Changing a nanobody against a MIP18 family-like domain-containing protein

The starting design is a 125-residue nanobody that sits against helices and a strand of its target, a MIP18 family-like domain-containing protein. All structures and binding outcomes here are computed predictions, with nothing measured in an assay.

Target: MTKRQVEAVLRGVMDPELGVNIVDLGLIYKIEINEQETMSKVRIVMTLTTPGCPLGGWFVDKVTEAVAEGLKLDKSQVTVEISFDPPWNQELMSEEAKAQLGF

Starting nanobody: QVQLVESGGGSVQAGGSLRLSCAASGNPSRLWSMGWFRQGPGKEREGVASIIRSDGSTYYTDSVKGRFTISQDNAKNTIYLQMNSLKPEDTAMYFCAGDIFYGEVTANPDEFSYWGRGTQVTVSS

Predicted starting complex, target first:
């Protein structure tokens, strides 16, 4: 599997409050793929637009499910971590997302 | 989406020089890294050189070290590949690539999500 395939799956995950996919919002920091002969693992580091967002657990679950289903992996092969280092800011959004959200 | 447009390809005799350019548009401020790849007829795409835009860290494949130089002009969202002492084996379609995710410098094509259409470089004996 490739980083591009993982990114494509993540672009299908929408922020339920903003209606924009999480890649265009700049929420995805890293996609790491460890290919092994018998098992591949995917590690995703992501952030939230605010540190106190109550949807953090929901995002971890939603992203885990989306990646596992989209790449035909067991959920144990997918790790999603929330990081605020660096903190999110609006410059991380795509130009399309900024336009859609009025920035 | 990020769009990448290469230019500067052409035909040159062995020993000659060419300078490739790749202009990024569509959302270039999100690019973490950019690089040059090449693909000869019937061959797999291989990494040539790459650069981390924030700190200028570079990678070169062994076959081009000392002959090729990657550089950047971040005000123009453009990278360059200066190719000197060209050899017939450098003949290939050259592609610009970009990645928006944090990471170390790499020339692995699987680490890049955005690709240009390519520019042909032909080196004759």
């Amino acid at each position: 599997m490739t980083k591009r395939q993982v990114e494509a799956v993540l672009r299908g995950v929408m922020d339920p409050e903003l209606g924009v996919n999480i890649v265009d919002l700049g929420l995805i920091y890293k996609i790491e793929i460890n290919e092994q002969e018998t098992m591949s693992k995917v590690r995703i580091v992501m952030t939230l637009t605010t540190p106190g967002c109550p949807l953090g657990g929901w995002f971890v679950d939603k992203v885990t499910e989306a990646v596992a289903e989209g790449l035909k992996l067991d959920k144990s092969q997918v790790t999603v971590e929330i990081s605020f280092d660096p903190p999110w800011n609006q410059e991380l959004m795509s130009e399309e997302a900024k336009a859609q959200l009025g920035f | 989406q990020v769009q990448l447009v290469e230019s500067g390809g052409g035909s040159v005799q062995a020993g000659g020089s060419l300078r490739l350019s790749c202009a990024a548009s569509g959302n270039p401020s999100r690019l973490w890294s950019m690089g040059w790849f090449r693909q000869g007829p019937g061959k797999e795409r291989e990494g040539v050189a790459s650069i981390i835009r924030s700190d200028g860290s570079t990678y070169y494949t062994d076959s081009v070290k000392g002959r090729f130089t990657i550089s950047q002009d971040n005000a123009k969202n453009t990278i360059y590949l200066q190719m000197n002492s060209l050899k017939p084996e450098d003949t290939a379609m050259y592609f610009c690539a970009g990645d928006i995710f944090y990471g170390e410098v790499t020339a692995n094509p699987d680490e890049f999500s955005y690709w240009g259409r390519g520019t042909q470089v032909t080196v004759s004996s």

Numbering is sequential along each chain. In the binder's CDR1 loop, Asn27 and Arg30 meet the target around Leu92 to Glu95. In CDR3, Phe101 rests against target Ile28 and Ile31, and Tyr102 pairs with the backbone of target Tyr29. Binder Asp99 and Glu111 form salt bridges with target Lys3, while binder Ser113 and Tyr114 hydrogen-bond to target Glu7 and Arg11, respectively.

Each candidate modifies the baseline, the best design so far.

1. Q: What do R30I and D99N do together? Arg30 hydrogen-bonds to the target backbone at Val23 and Leu92, and Asp99 pairs with target Lys3.
A: The candidate is predicted to bind far worse and has no reliable pose. Lost hydrogen bonds or lost charge could be responsible.

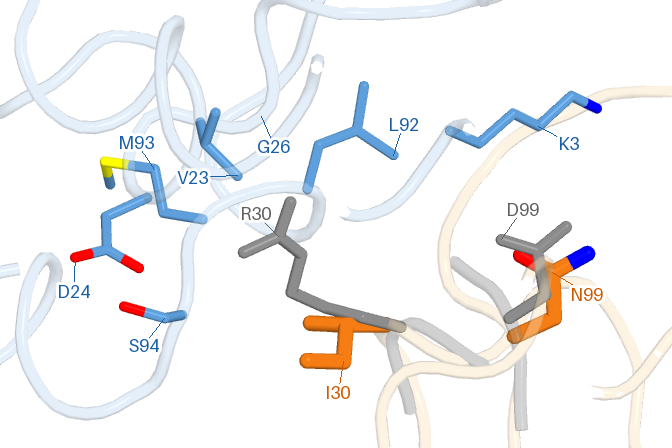
R30I and D99N near target Lys3, Val23 and Leu92, with old side chains gray, new ones orange and target residues blue. Here and below, any dashes link polar atoms that lie close in one sampled model; only those that persist from model to model count as bonds in the text.

2. Q: What about N27V, where Asn27 lies against target Glu95?
A: This is computed to be unfavorable, and the placement becomes uncertain. Branched, nonpolar valine may suit this acidic neighborhood poorly.

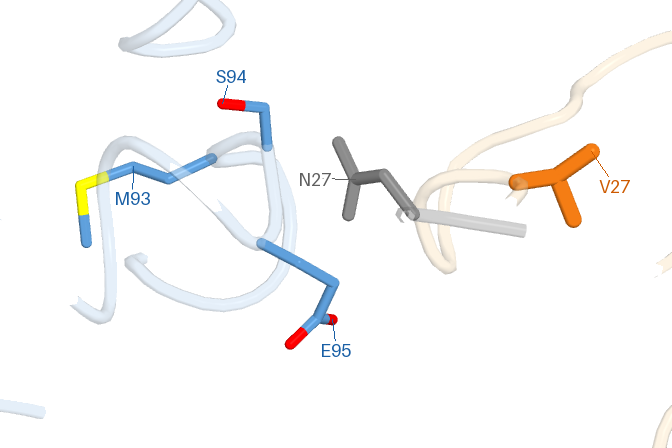
N27V beside target Met93, Ser94 and Glu95.

3. Q: How do Y102L and S113D fare? Tyr102 touches target Tyr29, Lys30 and Pro86, and Ser113 hydrogen-bonds to target Glu7.
A: Predicted binding is worse, with no dependable pose. Aspartate may repel Glu7, though neither change is tested alone.

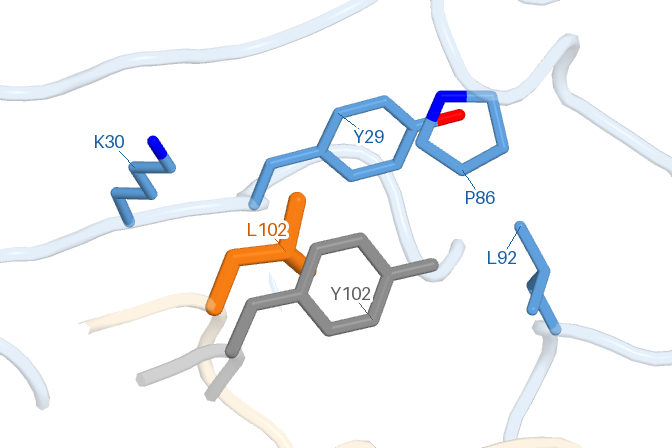
Y102L beside target Tyr29, Lys30 and Pro86.

4. Q: What follows from D110E in CDR3, where Asp110 only grazes target Thr2, Lys3 and Arg4?
A: Predicted binding is about the same, so the baseline stays. Glu110 makes no lasting contact, which suggests a peripheral position.

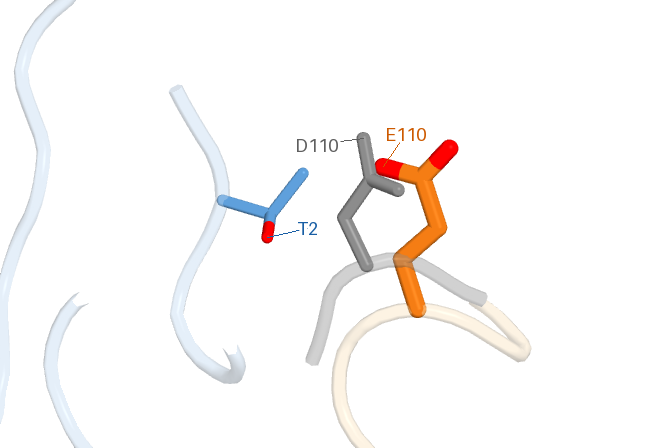
D110E near target Thr2.

5. Q: What does D99E do to the design, lengthening the acid that pairs with target Lys3?
A: It is predicted to bind far better and becomes the baseline. Glu99 itself only brushes Lys3, so its own contacts don't explain the gain. Elsewhere, binder Asn27 gains a hydrogen bond to target Glu96, and binder Arg30 approaches the similarly charged target Arg11. The loops may be settling differently.

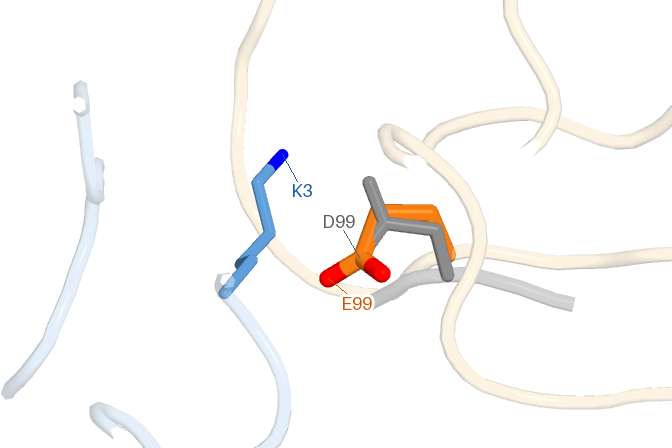
D99E near target Lys3.

6. Q: What about S113I? In this baseline, Ser113 makes a backbone hydrogen bond with target Arg4.
A: The change is computed to be strongly unfavorable. Ile113 presses against target Lys3, Arg4 and Glu7, and binder Tyr114 loses a hydrogen bond to Glu7. A bulkier, greasy side chain probably fits badly among these charges.

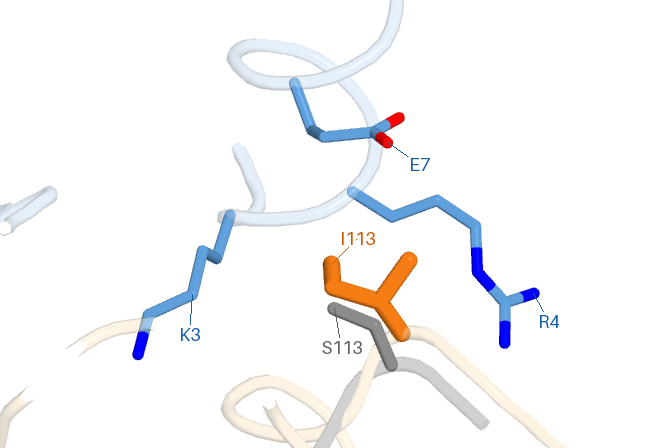
S113I among target Lys3, Arg4 and Glu7.

7. Q: How does Y102R fare? Tyr102 pairs with the backbone of target Tyr29 and leans on that residue and Pro86.
A: Predicted binding is essentially unchanged, and the baseline stays. Arg102 keeps those contacts, so the ring appears dispensable. Binder Arg30 gains contact with target Leu92 but loses its salt bridge to target Asp24, and binder Asn27 and Phe101 also shed contacts.

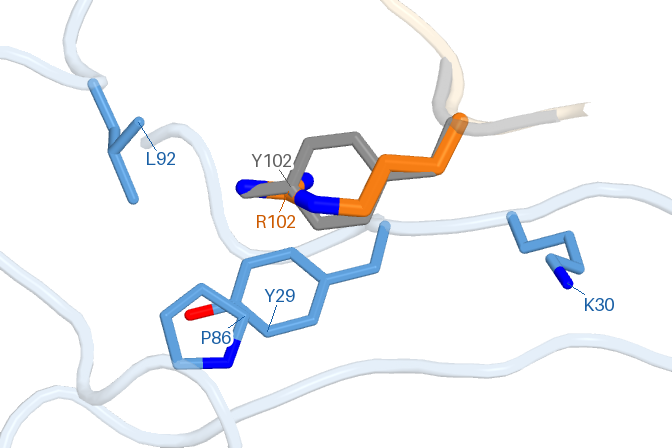
Y102R beside target Tyr29 and Pro86.

8. Q: What happens with the charge reversal R30E? Arg30 bonds to the target backbone at Val23 and Leu92, pairs with Asp24 and lies near Arg11.
A: This candidate is predicted to bind far worse, without a settled pose. Glutamate cannot donate those hydrogen bonds and may repel Asp24, apparently outweighing any attraction to Arg11.

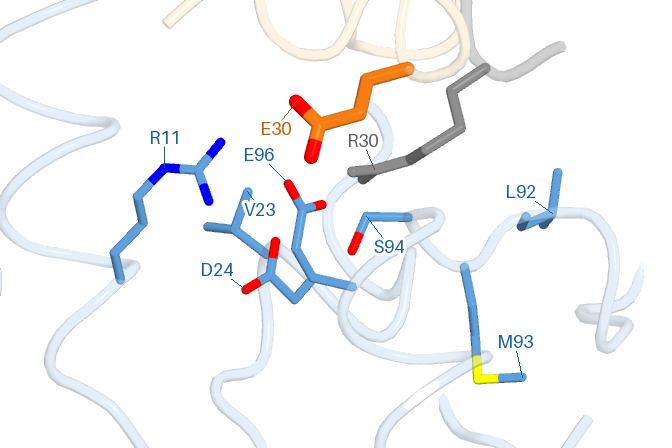
R30E near target Arg11, Val23, Asp24 and Leu92.

9. Q: What about R30Y with F101L? Arg30 holds the target backbone and Asp24, while Phe101 contacts target Glu7, Ile28, Tyr29 and Ile31.
A: The pair is computed to be highly unfavorable and cannot be placed reliably. Either arginine's polar network or phenylalanine's packing could be the costly loss.

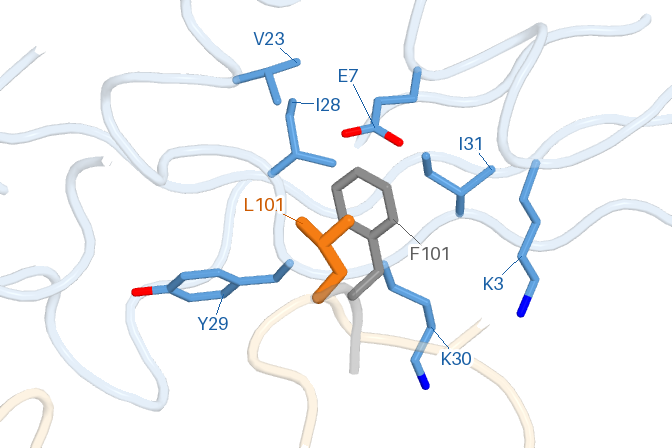
F101L beside target Ile28, Tyr29 and Ile31.

10. Q: What does F101P do alone, replacing the ring that sits on target Ile28 and Ile31?
A: Predicted binding is far worse, and no clear pose emerges. Proline probably covers less of this hydrophobic patch and may distort CDR3.

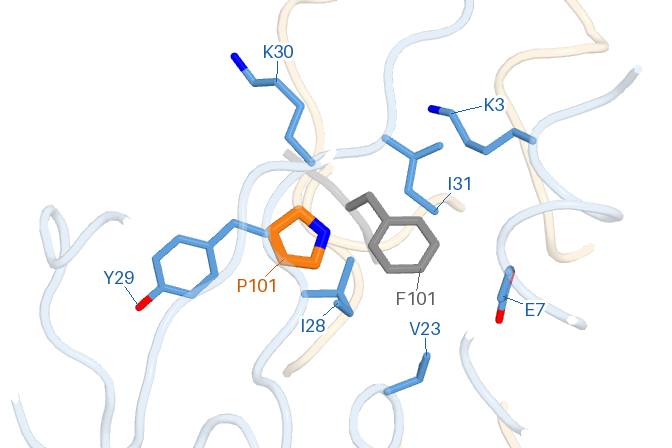
F101P laid onto the baseline's pose, near target Ile28, Tyr29 and Ile31.

11. Q: How do I100W and F101L fare? Ile100 lightly touches target Glu7 and Val23, and Phe101 covers the target's isoleucine patch.
A: Together they are computed to be very unfavorable, leaving the pose unresolved. Both candidates carrying Leu101 fare poorly, but each has another change, and here tryptophan's bulk could be to blame.

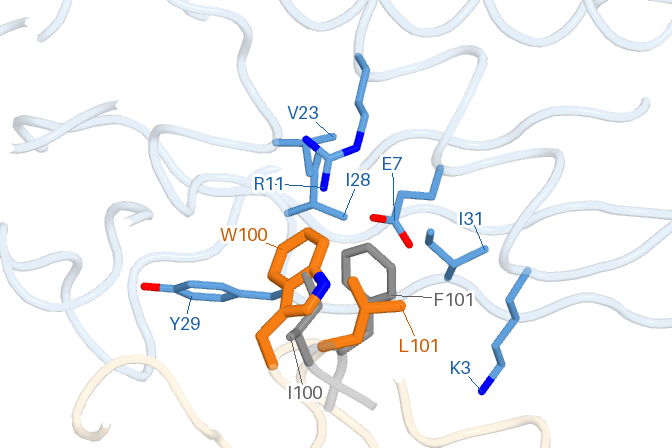
I100W and F101L near target Glu7, Val23, Ile28 and Ile31.

12. Q: What about N27V with E111L? Asn27 hydrogen-bonds to target Glu96 and the Glu95 backbone, and Glu111 pairs with target Lys3.
A: The candidate is predicted to bind far worse, with no trustworthy placement. Neither nonpolar side chain can make those polar bonds, so both may contribute.

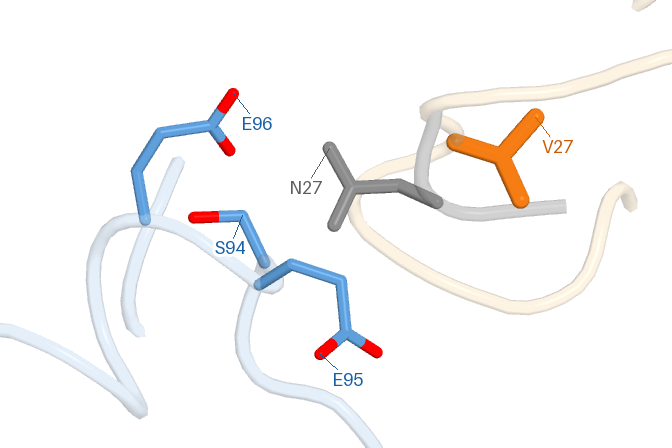
N27V laid onto the baseline's pose, beside target Ser94, Glu95 and Glu96.

13. Q: What comes of S29K with F101W? Ser29 in CDR1 skims target Glu91, and Phe101 nestles against target Ile28 and Ile31.
A: Binding is predicted to be much worse, and the pose is uncertain. Tryptophan may be too large for the patch, though the lysine's effect cannot be separated.

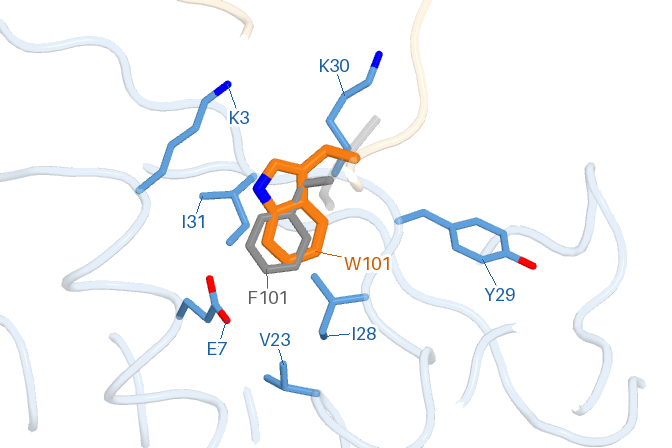
F101W near target Ile28, Tyr29 and Ile31.

14. Q: How does E111Y fare, given Glu111's salt bridge with target Lys3?
A: It is computed to be strongly unfavorable. Tyr111 makes a backbone hydrogen bond with Lys3 instead. Binder Arg30 adds packing against target Leu92 and Met93, but binder Asn27 lets go of target Glu96. The negative charge at 111 likely matters.

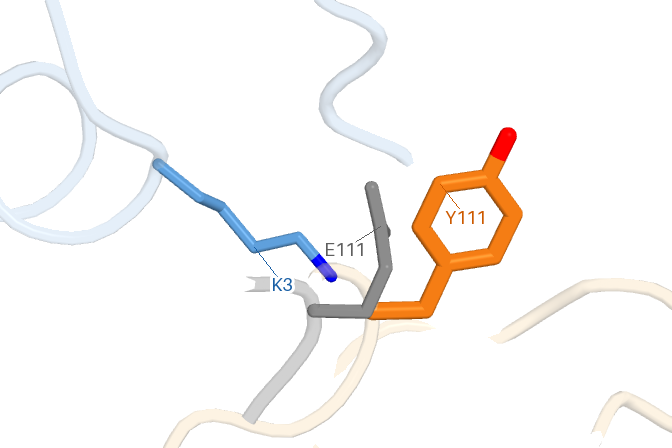
E111Y beside target Lys3.

15. Q: What do D55G and Y102R do together? Asp55 in CDR2 has no consistent target contact, and Tyr102 lies on target Tyr29 and Pro86.
A: This candidate is predicted to bind better, and both changes enter the baseline. Arg102 keeps the backbone pairing and packing with Tyr29. Binder Gln1 gains a hydrogen bond to target Asp24, and binder Asn27 trades its bonds to target Glu95 and Glu96 for the Met93 backbone. Since Y102R alone is neutral, D55G seems to contribute, by itself or in combination. Gly55 makes no stable contact, so any effect is presumably indirect.

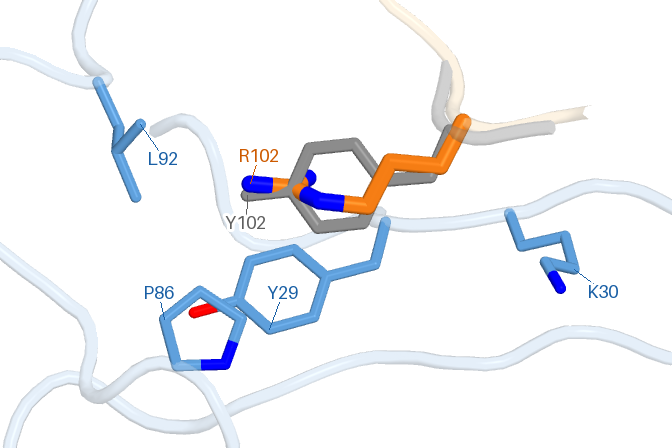
Y102R near target Tyr29, Lys30 and Pro86.

16. Q: What about R102F, where Arg102 lies along target Tyr29?
A: The change is computed to be very unfavorable. Phe102 keeps the backbone bond and adds contact with target Lys30 and Pro86. However, binder Gln1 loses its bond to target Asp24, binder Asn27 its bond to target Met93, and binder Glu99 its salt bridge to target Lys3. Extra local packing may come at the expense of the wider fit.

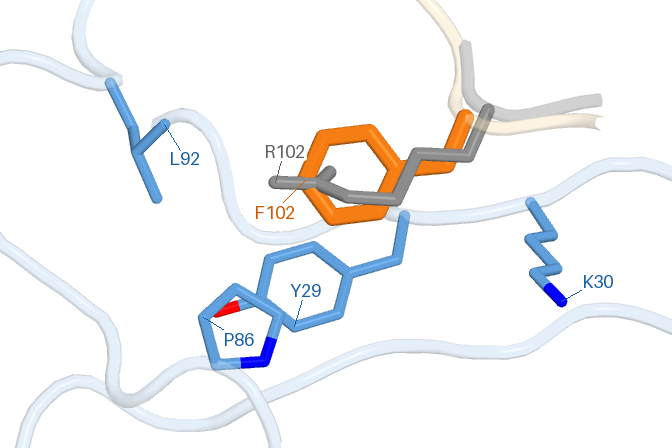
R102F beside target Tyr29, Lys30 and Pro86.

17. Q: How does N27Y fare? Asn27 now hydrogen-bonds to the target backbone at Glu91 and Met93.
A: It is predicted to bind worse. The pose shifts, with Tyr27 bonding to target Arg11 and Asp24. Binder Tyr114 gains contacts, but binder Gln1 loses its hydrogen bonds and Glu99 its bridge to target Lys3. The larger ring may not fit the earlier arrangement.

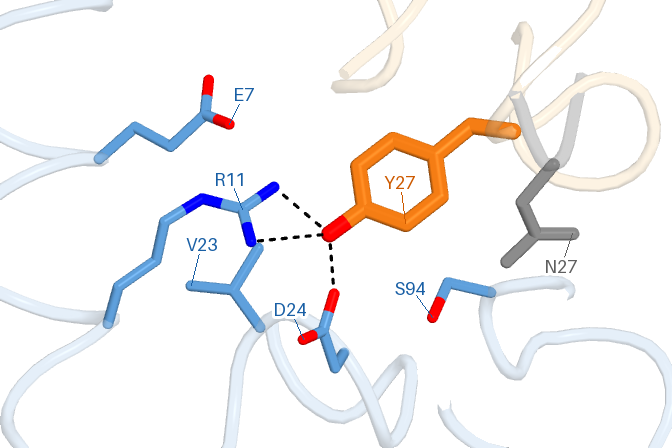
N27Y near target Arg11, Asp24 and Ser94, with the old binder laid onto the new pose.

The best design carries D55G, D99E and Y102R. It is predicted to bind far better than the start, with moderate confidence in its modelled interface.

Final nanobody: QVQLVESGGGSVQAGGSLRLSCAASGNPSRLWSMGWFRQGPGKEREGVASIIRSGGSTYYTDSVKGRFTISQDNAKNTIYLQMNSLKPEDTAMYFCAGEIFRGEVTANPDEFSYWGRGTQVTVSS

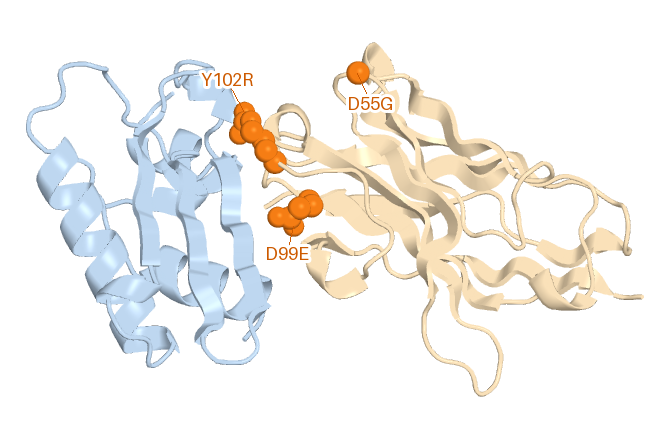
The final complex, with the target pale blue, the binder pale orange and the side chains that differ from the start as orange spheres.

The predictions favor a binder with a hydrophobic contact surrounded by polar ones. Phe101 covers target Ile28 and Ile31, Arg30 donates hydrogen bonds to the target backbone at Val23 and Leu92, and small, polar Asn27 meets the target around Met93. Glutamates at binder positions 99 and 111 face target Lys3, and Ser113 fits beside target Arg4 and Glu7. Position 102 pairs with the backbone of target Tyr29 and accepts tyrosine or arginine, with arginine alongside Gly55 faring best.

The predictions disfavor reversing the charge at binder position 30, removing it at 111, and placing proline at 101, phenylalanine at 102, isoleucine at 113, or valine or tyrosine at 27. They reward the fit of the whole interface more than added contacts at any one residue.